# Nanobody edits against 4,5-dioxygenase

Target, 4,5-dioxygenase: MNTNTDIAGFHAHIYFDTASREAAARVREGLGAKFDVRLGRWHEQPVGPHPKSMYQVAFLPHQFGEVVPWLMVNREGLDILVHPETGDDVKDHTDNSLWLGEKLPLNIEFLQRLKTI

Starting nanobody (numbered sequentially, not by an antibody scheme): AVQLQASGGGFVQPGGSLRLSCAASGFTIRASIMNWFRQAPGKEREFVSEIRGRGGSTYYADSVKGRFTISRDNSKNTVYLQMNSLRAEDTATYYCAKRFEFDYYDPPQYYWGQGTQVTVSS

Co-folded model of the target and the binder:
């Protein structure tokens, strides 16, 4: 049983490819204009456990109820991973994750290796 | 809304002590990575200390190690910086911040509180 219920914040990962990059840019602009979130870099190549291009968004627990519904209706067909920050990156990307659109195949072994370092 | 309220600054003689407080609202500090930074006039903001959420691990800039202690009271949602053996070069505006930790692929970003002035002079 997982007893760690404290959530430091949330990440959203906005996945895209060459054909959908303009949609990802519109979503990014909308997020920055509407919410006081933290926007990470554009990753045009897959990095870490992520199988596609993406950028990440960090936001606080009190923003969850506004940010996530906005993404649900404004994602323009993009696939999005939303996960908490609980201190267990493997669980946060698996058991604790929320997917909008299609669930993508993450490289969980990468996360497991980082946990041992 | 998120607020970080830093307080406890003031004037102190060299060798003296001060305790800064940072009351947080809008999020829980127990799960968060919390930082103290400082900025002297004309200088860049510099790292002072960090306390991590789950293990409570603490980290310090070399210039303050052994003299400053970061701590927290989770019941009050408050972070503290105990500053001992203060020196003139510790004079600065001190800022409390919540660290947003991204995956390895991006540098951290911060939510900044308002600062509190610390002045060390004889």
């Amino acid at each position: 049983m997982n007893t760690n219920t404290d959530i430091a914040g949330f990440h959203a990962h906005i996945y895209f490819d060459t054909a959908s990059r303009e949609a990802a840019a519109r979503v990014r602009e909308g997020l920055g204009a509407k919410f006081d979130v933290r926007l990470g870099r554009w990753h045009e190549q897959p990095v870490g456990p992520h199988p596609k291009s993406m950028y990440q968004v960090a936001f606080l627990p009190h923003q969850f109820g506004e940010v996530v519904p906005w993404l649900m209706v404004n994602r323009e067909g993009l696939d999005i991973l939303v996960h908490p920050e609980t201190g267990d990156d493997v669980k946060d990307h698996t058991d604790n994750s929320l997917w909008l659109g299609e669930k993508l195949p993450l490289n969980i072994e990468f996360l497991q290796r980082l946990k041992t370092i | 809304a998120v607020q970080l309220q830093a307080s406890g600054g003031g004037f102190v003689q060299p060798g003296g002590s001060l305790r800064l407080s940072c009351a947080a609202s809008g999020f829980t500090i127990r799960a968060s990575i919390m930082n103290w930074f400082r900025q002297a006039p004309g200088k860049e903001r510099e790292f002072v200390s960090e306390i991590r959420g789950r293990g409570g691990s603490t980290y310090y800039a070399d210039s303050v190690k052994g003299r400053f202690t970061i701590s927290r009271d989770n019941s009050k949602n408050t972070v503290y910086l105990q500053m001992n053996s203060l020196r003139a070069e510790d004079t600065a505006t001190y800022y409390c911040a919540k660290r947003f930790e991204f995956d390895y692929y991006d540098p951290p970003q911060y939510y900044w509180g308002q600062g509190t002035q610390v002045t060390v002079s004889s």

All structures and binding changes here are computed predictions for each variant, not measurements.

Candidate 1. With leucine in place of Phe100, isoleucine in place of Tyr104 and tyrosine in place of Pro107, all in CDR3, the binder is predicted to bind far less avidly than the starting design. The original Phe100 rests against target Arg38, Ala58, Phe59 and Leu60, while Tyr104 meets target Leu114 and Pro107 meets target Arg41. The variant cannot be placed reliably, so contacts cannot identify the cause. The starting design remains the parent sequence.

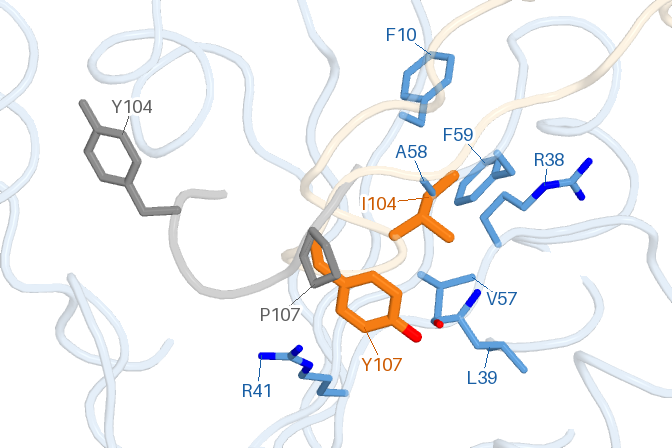
Tyrosine at 107 and isoleucine at 104, overlaid on the parent pose near target Arg38 and Arg41, with old side chains gray, new ones orange and target residues blue. Here and below, any dashes link polar atoms that lie close in one sampled model; the text counts only contacts that most of the models share.

Candidate 2. Given proline in place of Ala31 in CDR1 and glutamate in place of Asp106 in CDR3, the binder's hold is predicted to tighten. Pro31 keeps alanine's contacts with target Asp6 and Ala8 and adds Ile7, and its ring may also steady the loop. Glu106 preserves the hydrogen bonds to target His43, Gln56 and the Arg41 backbone, and now also lies against His43. Either edit could be responsible, and both are carried forward.

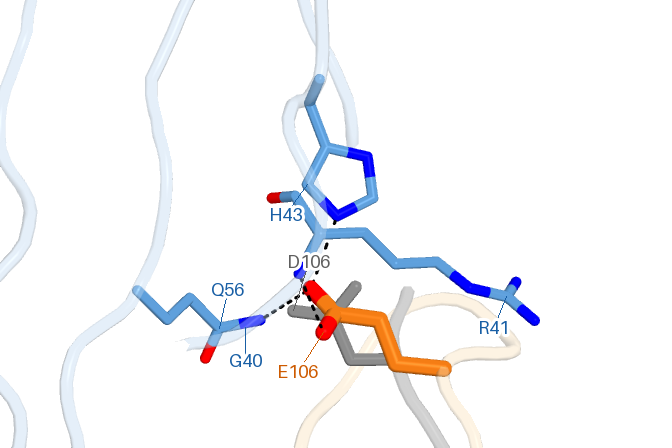
Glutamate in place of Asp106, beside target Gly40, Arg41, His43 and Gln56.

Candidate 3. With methionine in place of Phe100, aspartate in place of Pro107 and tyrosine in place of Gln109, all in CDR3, predicted binding strength seems far lower than for the parent sequence. Met100 still reaches target Arg38, Ala58 and Leu60, though without a flat ring. Asp107 loses contact with target Arg41, and Tyr109 exchanges a hydrogen bond to the target's Leu39 backbone for one to Arg38. Any of these could contribute, and none is kept.

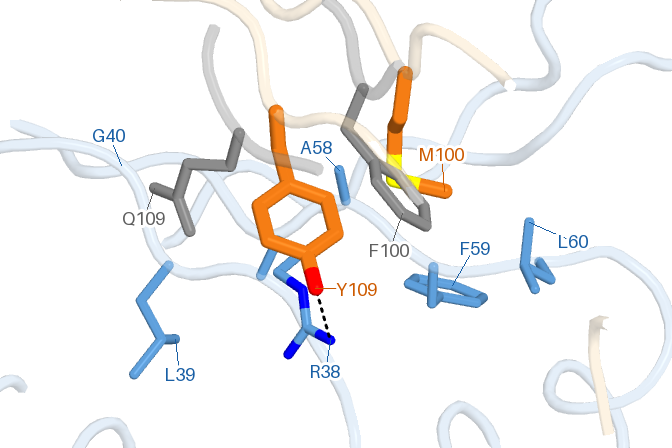
Methionine at 100 and tyrosine at 109, near target Arg38, Leu39, Ala58 and Leu60.

Candidate 4. Tryptophan in place of Lys98 and threonine in place of Phe100, both in CDR3, probably leave the modelled binder binding far less tightly. Both original residues lean on target Leu60, and Phe100 also covers target Arg38 and Ala58. No dependable pose emerges, so crowding by tryptophan and lost nonpolar surface with threonine are only possible explanations. Both edits are dropped.

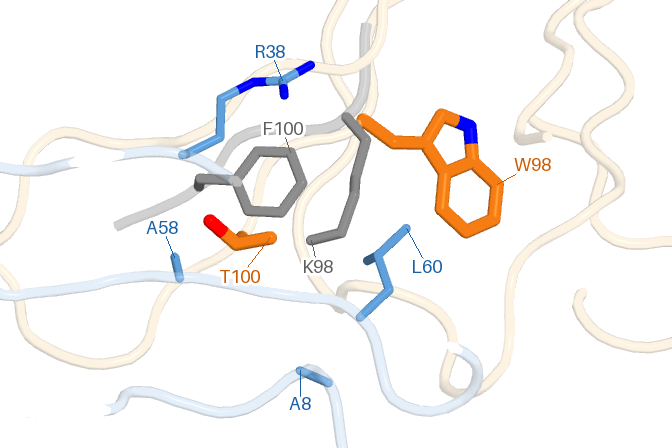
Threonine at 100 and tryptophan at 98, overlaid on the parent pose near target Ala8, Arg38, Ala58 and Leu60.

Candidate 5. The binder with histidine in place of Arg54 in CDR2 and tyrosine in place of Glu101 in CDR3 is expected to bind less avidly than the parent sequence. The shorter His54 keeps a hydrogen bond to the target's Thr86 backbone but loses target Asp6 and Gly87. Tyr101 retains the main-chain hydrogen bond to target His11. Arginine's lost reach may matter, although the edits are not separated. Neither is kept.

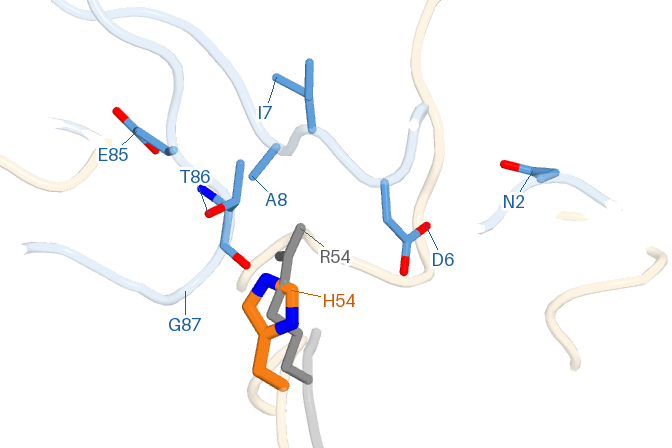
Histidine in place of Arg54, near target Asp6, Thr86 and Gly87.

Candidate 6. With serine in place of Tyr104 in CDR3, the binder's hold is predicted to stay about the same. Tyrosine lies along target Val47 to His50 and Met54 and hydrogen-bonds to His50, whereas serine only grazes the area. This broad contact apparently contributes little. The parent sequence is unchanged.

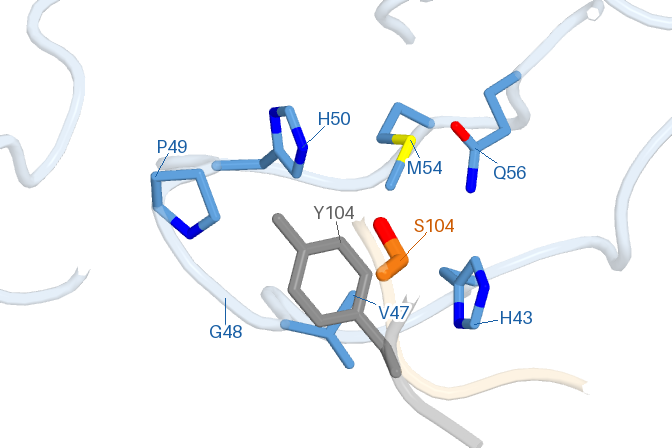
Serine in place of Tyr104, near target Val47, His50 and Met54.

Candidate 7. With serine in place of Thr28 and alanine in place of Ser32 in CDR1, plus leucine in place of Asp103 in CDR3, computed binding strength seems higher than for the parent sequence. Where threonine has no stable contact, Ser28 hydrogen-bonds to target Asp6 and pairs backbone to backbone with Ile7. Neighboring binder Phe27 settles against target Ala8 and Pro61. Ala32 stays marginal, and the Leu103 backbone bonds to target Gln56. Closer seating of CDR1 may explain the gain, even as binder Arg54 loses contacts. All three edits are carried forward.

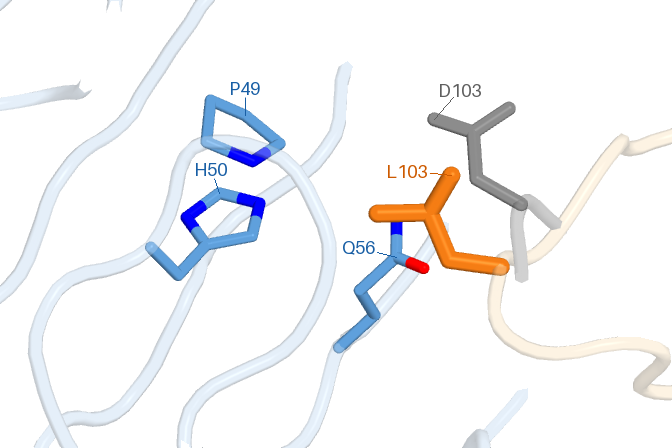
Leucine in place of Asp103, near target Pro49, His50 and Gln56.

Candidate 8. Phenylalanine in place of Tyr104 and aspartate in place of Glu106 probably leave predicted binding about as tight. Both CDR3 positions lose target His43, but Asp106 keeps the bond to the target's Arg41 backbone and adds a salt bridge with its side chain. Either acid appears to suit this site. The parent sequence stands.

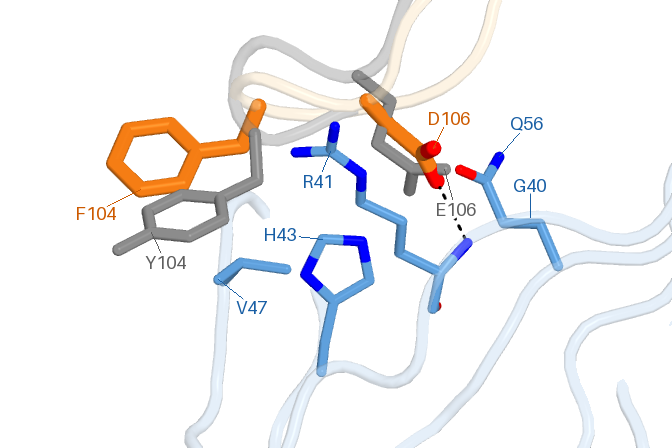
Aspartate at 106 and phenylalanine at 104, near target Arg41, His43 and Val47.

Candidate 9. The binder with asparagine in place of Gly26 in CDR1, and glutamate in place of Phe102 and aspartate in place of Tyr111 in CDR3, is predicted to bind far less avidly. The pose shifts. Glu102 leaves phenylalanine's patch on target Arg38 to Gly40, Gln56 and Ala58 and bonds to target His11 and His83. Asp111 gives up target Leu60 for a salt bridge with Arg38, while Asn26 stays peripheral. The new polar bonds seem a poor exchange for aromatic packing, and the edits are discarded.

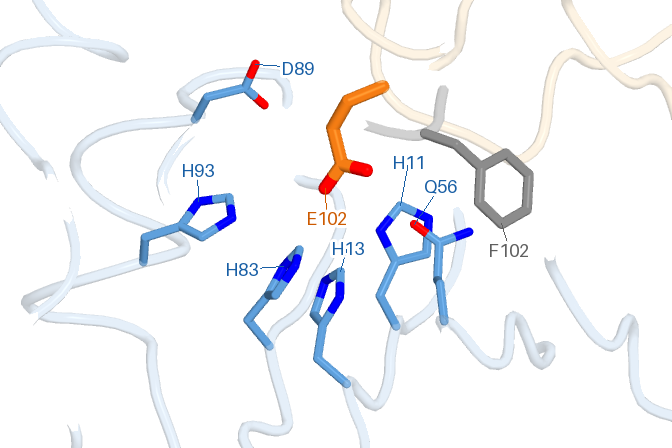
Glutamate in place of Phe102 near target His11 and His83, with the parent binder overlaid on the new pose.

Candidate 10. Given leucine in place of Gly26 in CDR1 and phenylalanine in place of Tyr104 in CDR3, the binder's hold is expected to change little. Leu26 reaches target Leu60 and His62, whereas Phe104 loses tyrosine's contacts with target His43 and Val47. These changes may cancel, or both may be minor. Neither is adopted.

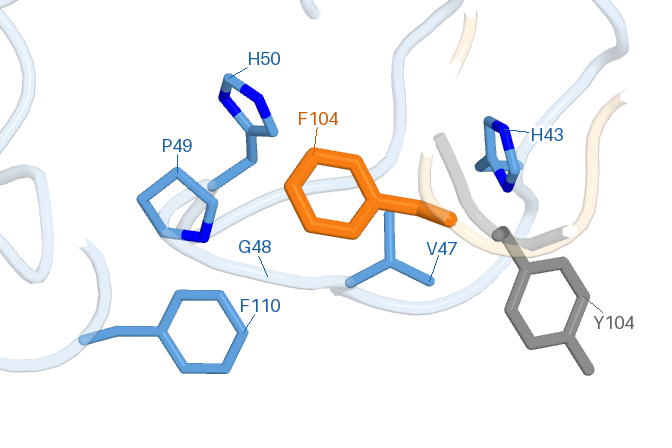
Phenylalanine in place of Tyr104, near target His43, Val47 and His50.

Candidate 11. For leucine in place of Pro107 in CDR3, predicted binding strength seems level with the parent sequence, which is retained. Proline only brushes target Arg41 and leucine makes no lasting contact, suggesting that the proline ring is dispensable here.

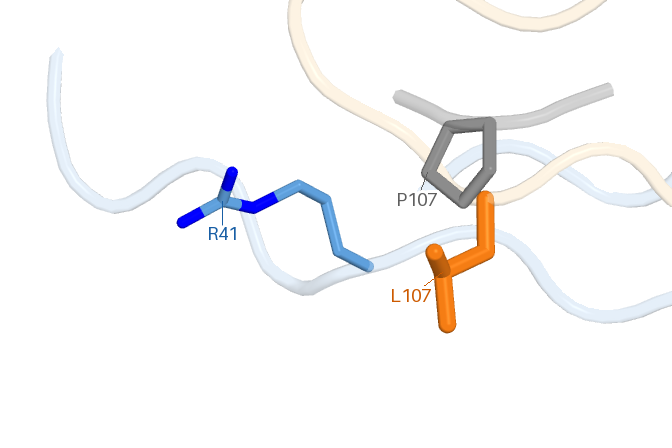
Leucine in place of Pro107, near target Arg41.

Candidate 12. Asparagine in place of Leu103 in CDR3 probably leaves the modelled binder binding just as tightly. The main-chain hydrogen bond to target Gln56 disappears, so neither that bond nor a nonpolar side chain looks essential at this position. Leucine stays.

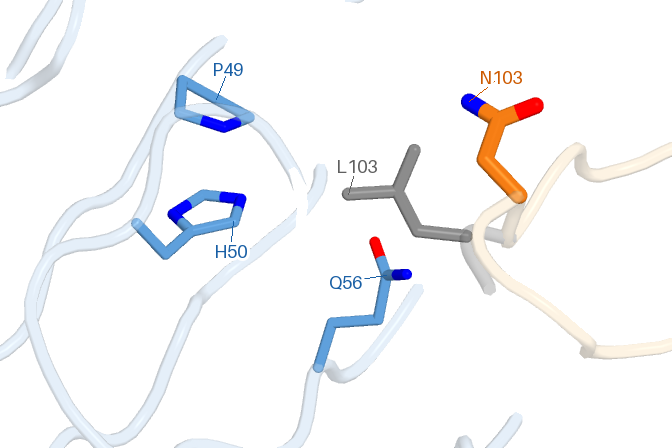
Asparagine in place of Leu103, near target Pro49, His50 and Gln56.

Candidate 13. The binder with valine in place of Leu103 is expected to bind about as avidly as the parent sequence. Valine trades the backbone bond to target Gln56 for packing against target His43, Val47 and Met54, and the binder's Glu101 backbone switches from target His11 to Gln56. The loop seems to have several comparable arrangements. The edit is not kept.

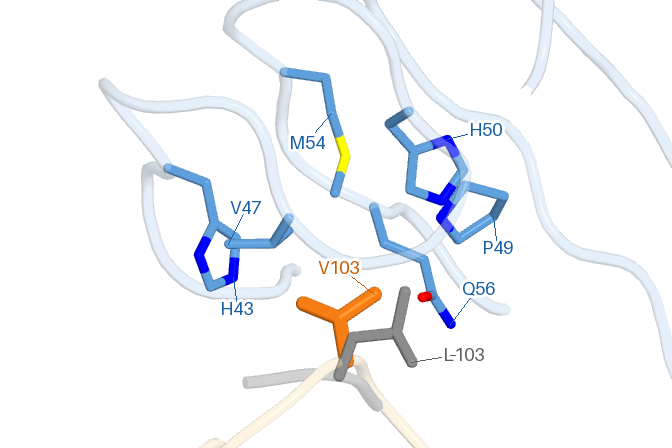
Valine in place of Leu103, beside target His43, Val47 and Met54.

Candidate 14. With leucine in place of Phe102 and asparagine in place of Tyr105, both in CDR3, the binder's hold is predicted to remain steady. Of phenylalanine's broad patch, Leu102 retains only target Gln56. The Asn105 backbone bonds to target Arg41, which tyrosine merely skims. A smaller nonpolar residue may suffice at 102, or the new bond may compensate. The parent sequence stays.

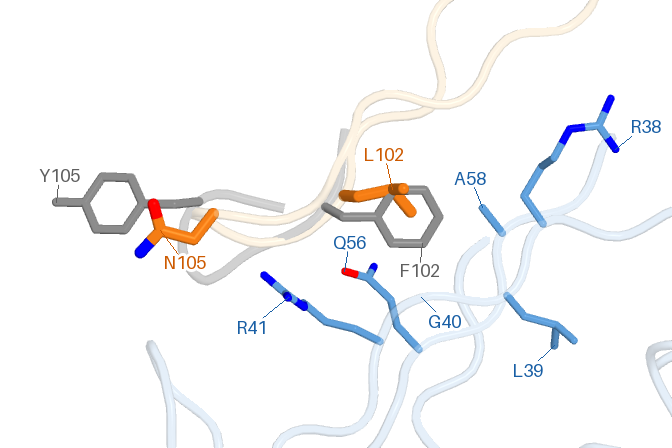
Leucine at 102 and asparagine at 105, near target Arg38, Arg41 and Gln56.

Candidate 15. With isoleucine in place of Phe27 and histidine in place of Arg30 in CDR1, and serine in place of Glu101 in CDR3, computed binding strength seems level with the parent sequence. Ile27 still covers target Ala8 and Pro61. His30 replaces the salt bridge to target Asp6 with a hydrogen bond, while binder Arg54 takes over the bridge, perhaps offsetting the loss. The backbone bond from position 101 moves from target His11 to Gln56. None of the edits is kept.

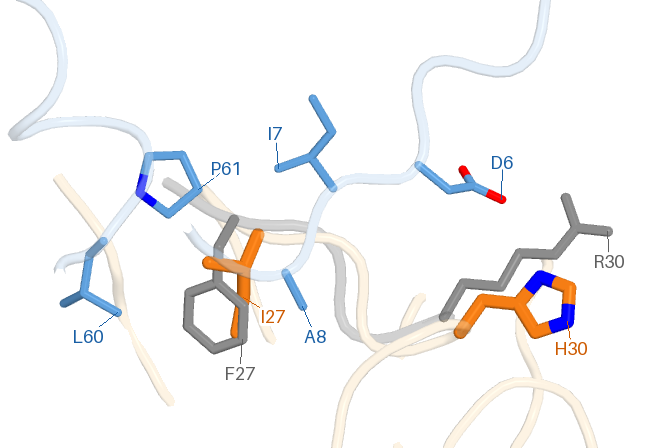
Isoleucine at 27 and histidine at 30, near target Asp6, Ala8 and Pro61.

Candidate 16. Lysine in place of Glu101 in CDR3 probably leaves the modelled binder binding more tightly. Lys101 forms a salt bridge with target Asp89, and its backbone bonds to target Gln56 as well as His11, although binder Lys98 loses a salt bridge to target Glu85. A positive charge plausibly suits this acidic patch, since the serine and tyrosine variants, which carry other edits too, remove the acid without a gain. Lysine joins the parent sequence.

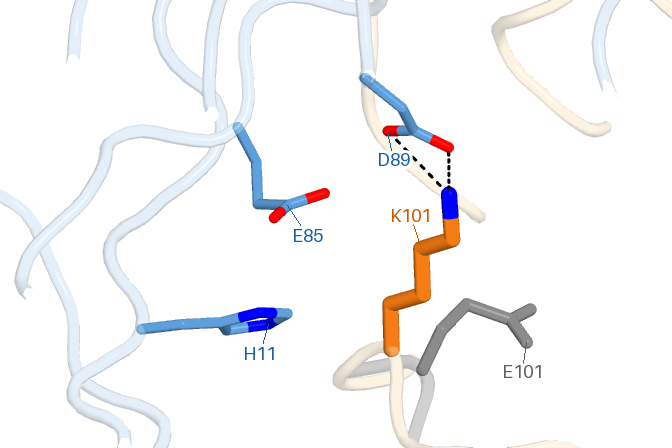
Lysine in place of Glu101, near target His11, Glu85 and Asp89.

Candidate 17. The binder with leucine in place of Phe27 and tryptophan in place of Pro31 in CDR1, and tyrosine in place of Glu106 in CDR3, is predicted to bind far less avidly. Leu27 loses target Ala8, and the bulky Trp31 leaves target Ile7 and Ala8 while reaching Gly87 and bonding to the Thr86 backbone. Tyr106 lacks glutamate's hydrogen bonds to target Arg41 and His43. Either loop could account for the decline, and the edits are dropped.

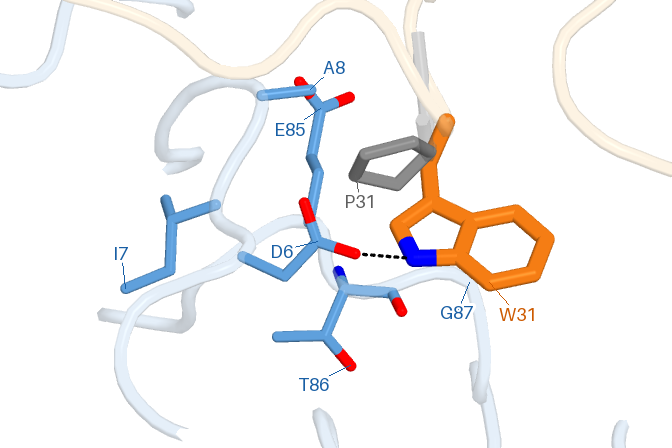
Tryptophan in place of Pro31, near target Asp6, Thr86 and Gly87.

Candidate 18. Given tryptophan in place of Gln109 in CDR3, the binder's hold is predicted to loosen greatly. Tryptophan touches target Arg38 and Ala58 but loses glutamine's hydrogen bond to the target's Leu39 backbone. Binder Phe100 and Phe102 both lose target Arg38, suggesting that the large ring also disturbs its neighbors. Gln109 is retained.

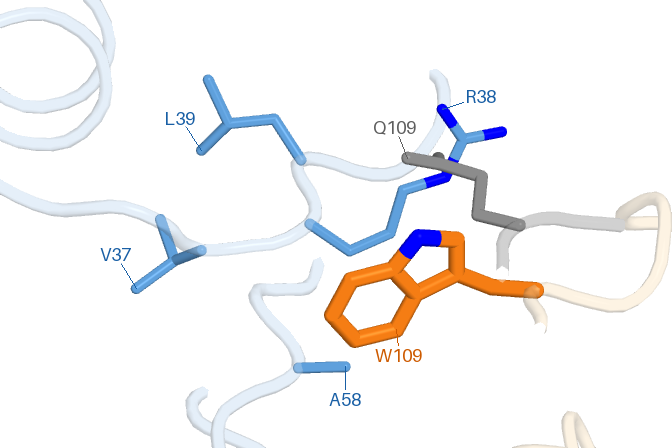
Tryptophan in place of Gln109, near target Arg38, Leu39 and Ala58.

The best design overall is candidate 16, which carries Ser28, Pro31, Ala32, Lys101, Leu103 and Glu106 and is predicted to bind far more strongly than the starting nanobody.

Final sequence: AVQLQASGGGFVQPGGSLRLSCAASGFSIRPAIMNWFRQAPGKEREFVSEIRGRGGSTYYADSVKGRFTISRDNSKNTVYLQMNSLRAEDTATYYCAKRFKFLYYEPPQYYWGQGTQVTVSS

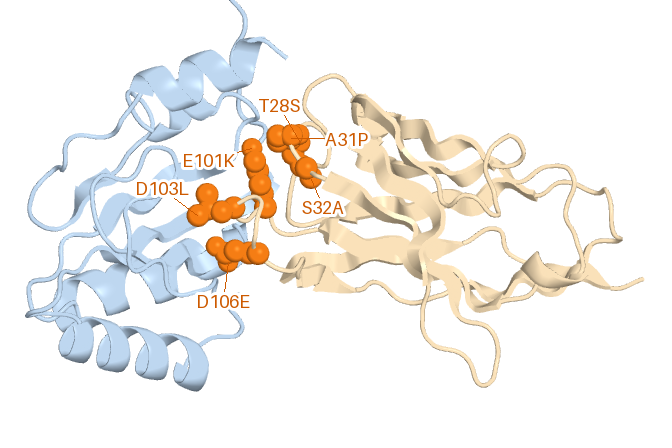
The final complex, with the target pale blue, the binder pale orange and side chains that differ from the start as orange spheres.

The predictions favor a CDR3 that covers target Arg38, Ala58 and Leu60 with the aromatic rings of Phe100, Phe102 and Tyr111. Every candidate replacing Phe100 fares far worse, though always alongside other edits, while leucine at 102 is tolerated together with Asn105. Around this core they favor glutamine at 109 for the target's Leu39 backbone, either acid at 106 for target Arg41, and lysine at 101 for target Asp89. Single edits make the cases for Lys101 and Gln109 the clearest.

Along target Asp6 to Ala8, combined edits point to a nonpolar residue at binder position 27, serine at 28 and a compact proline at 31, with arginine at 54 reaching target Gly87. Binder positions 103, 104 and 107 tolerate the single edits tried but gain nothing from them. The predictions argue against a bulky aromatic at 109 and, less certainly because the edits come in groups, against aromatics at 31, 98 or 106 and acids at 102 or 111.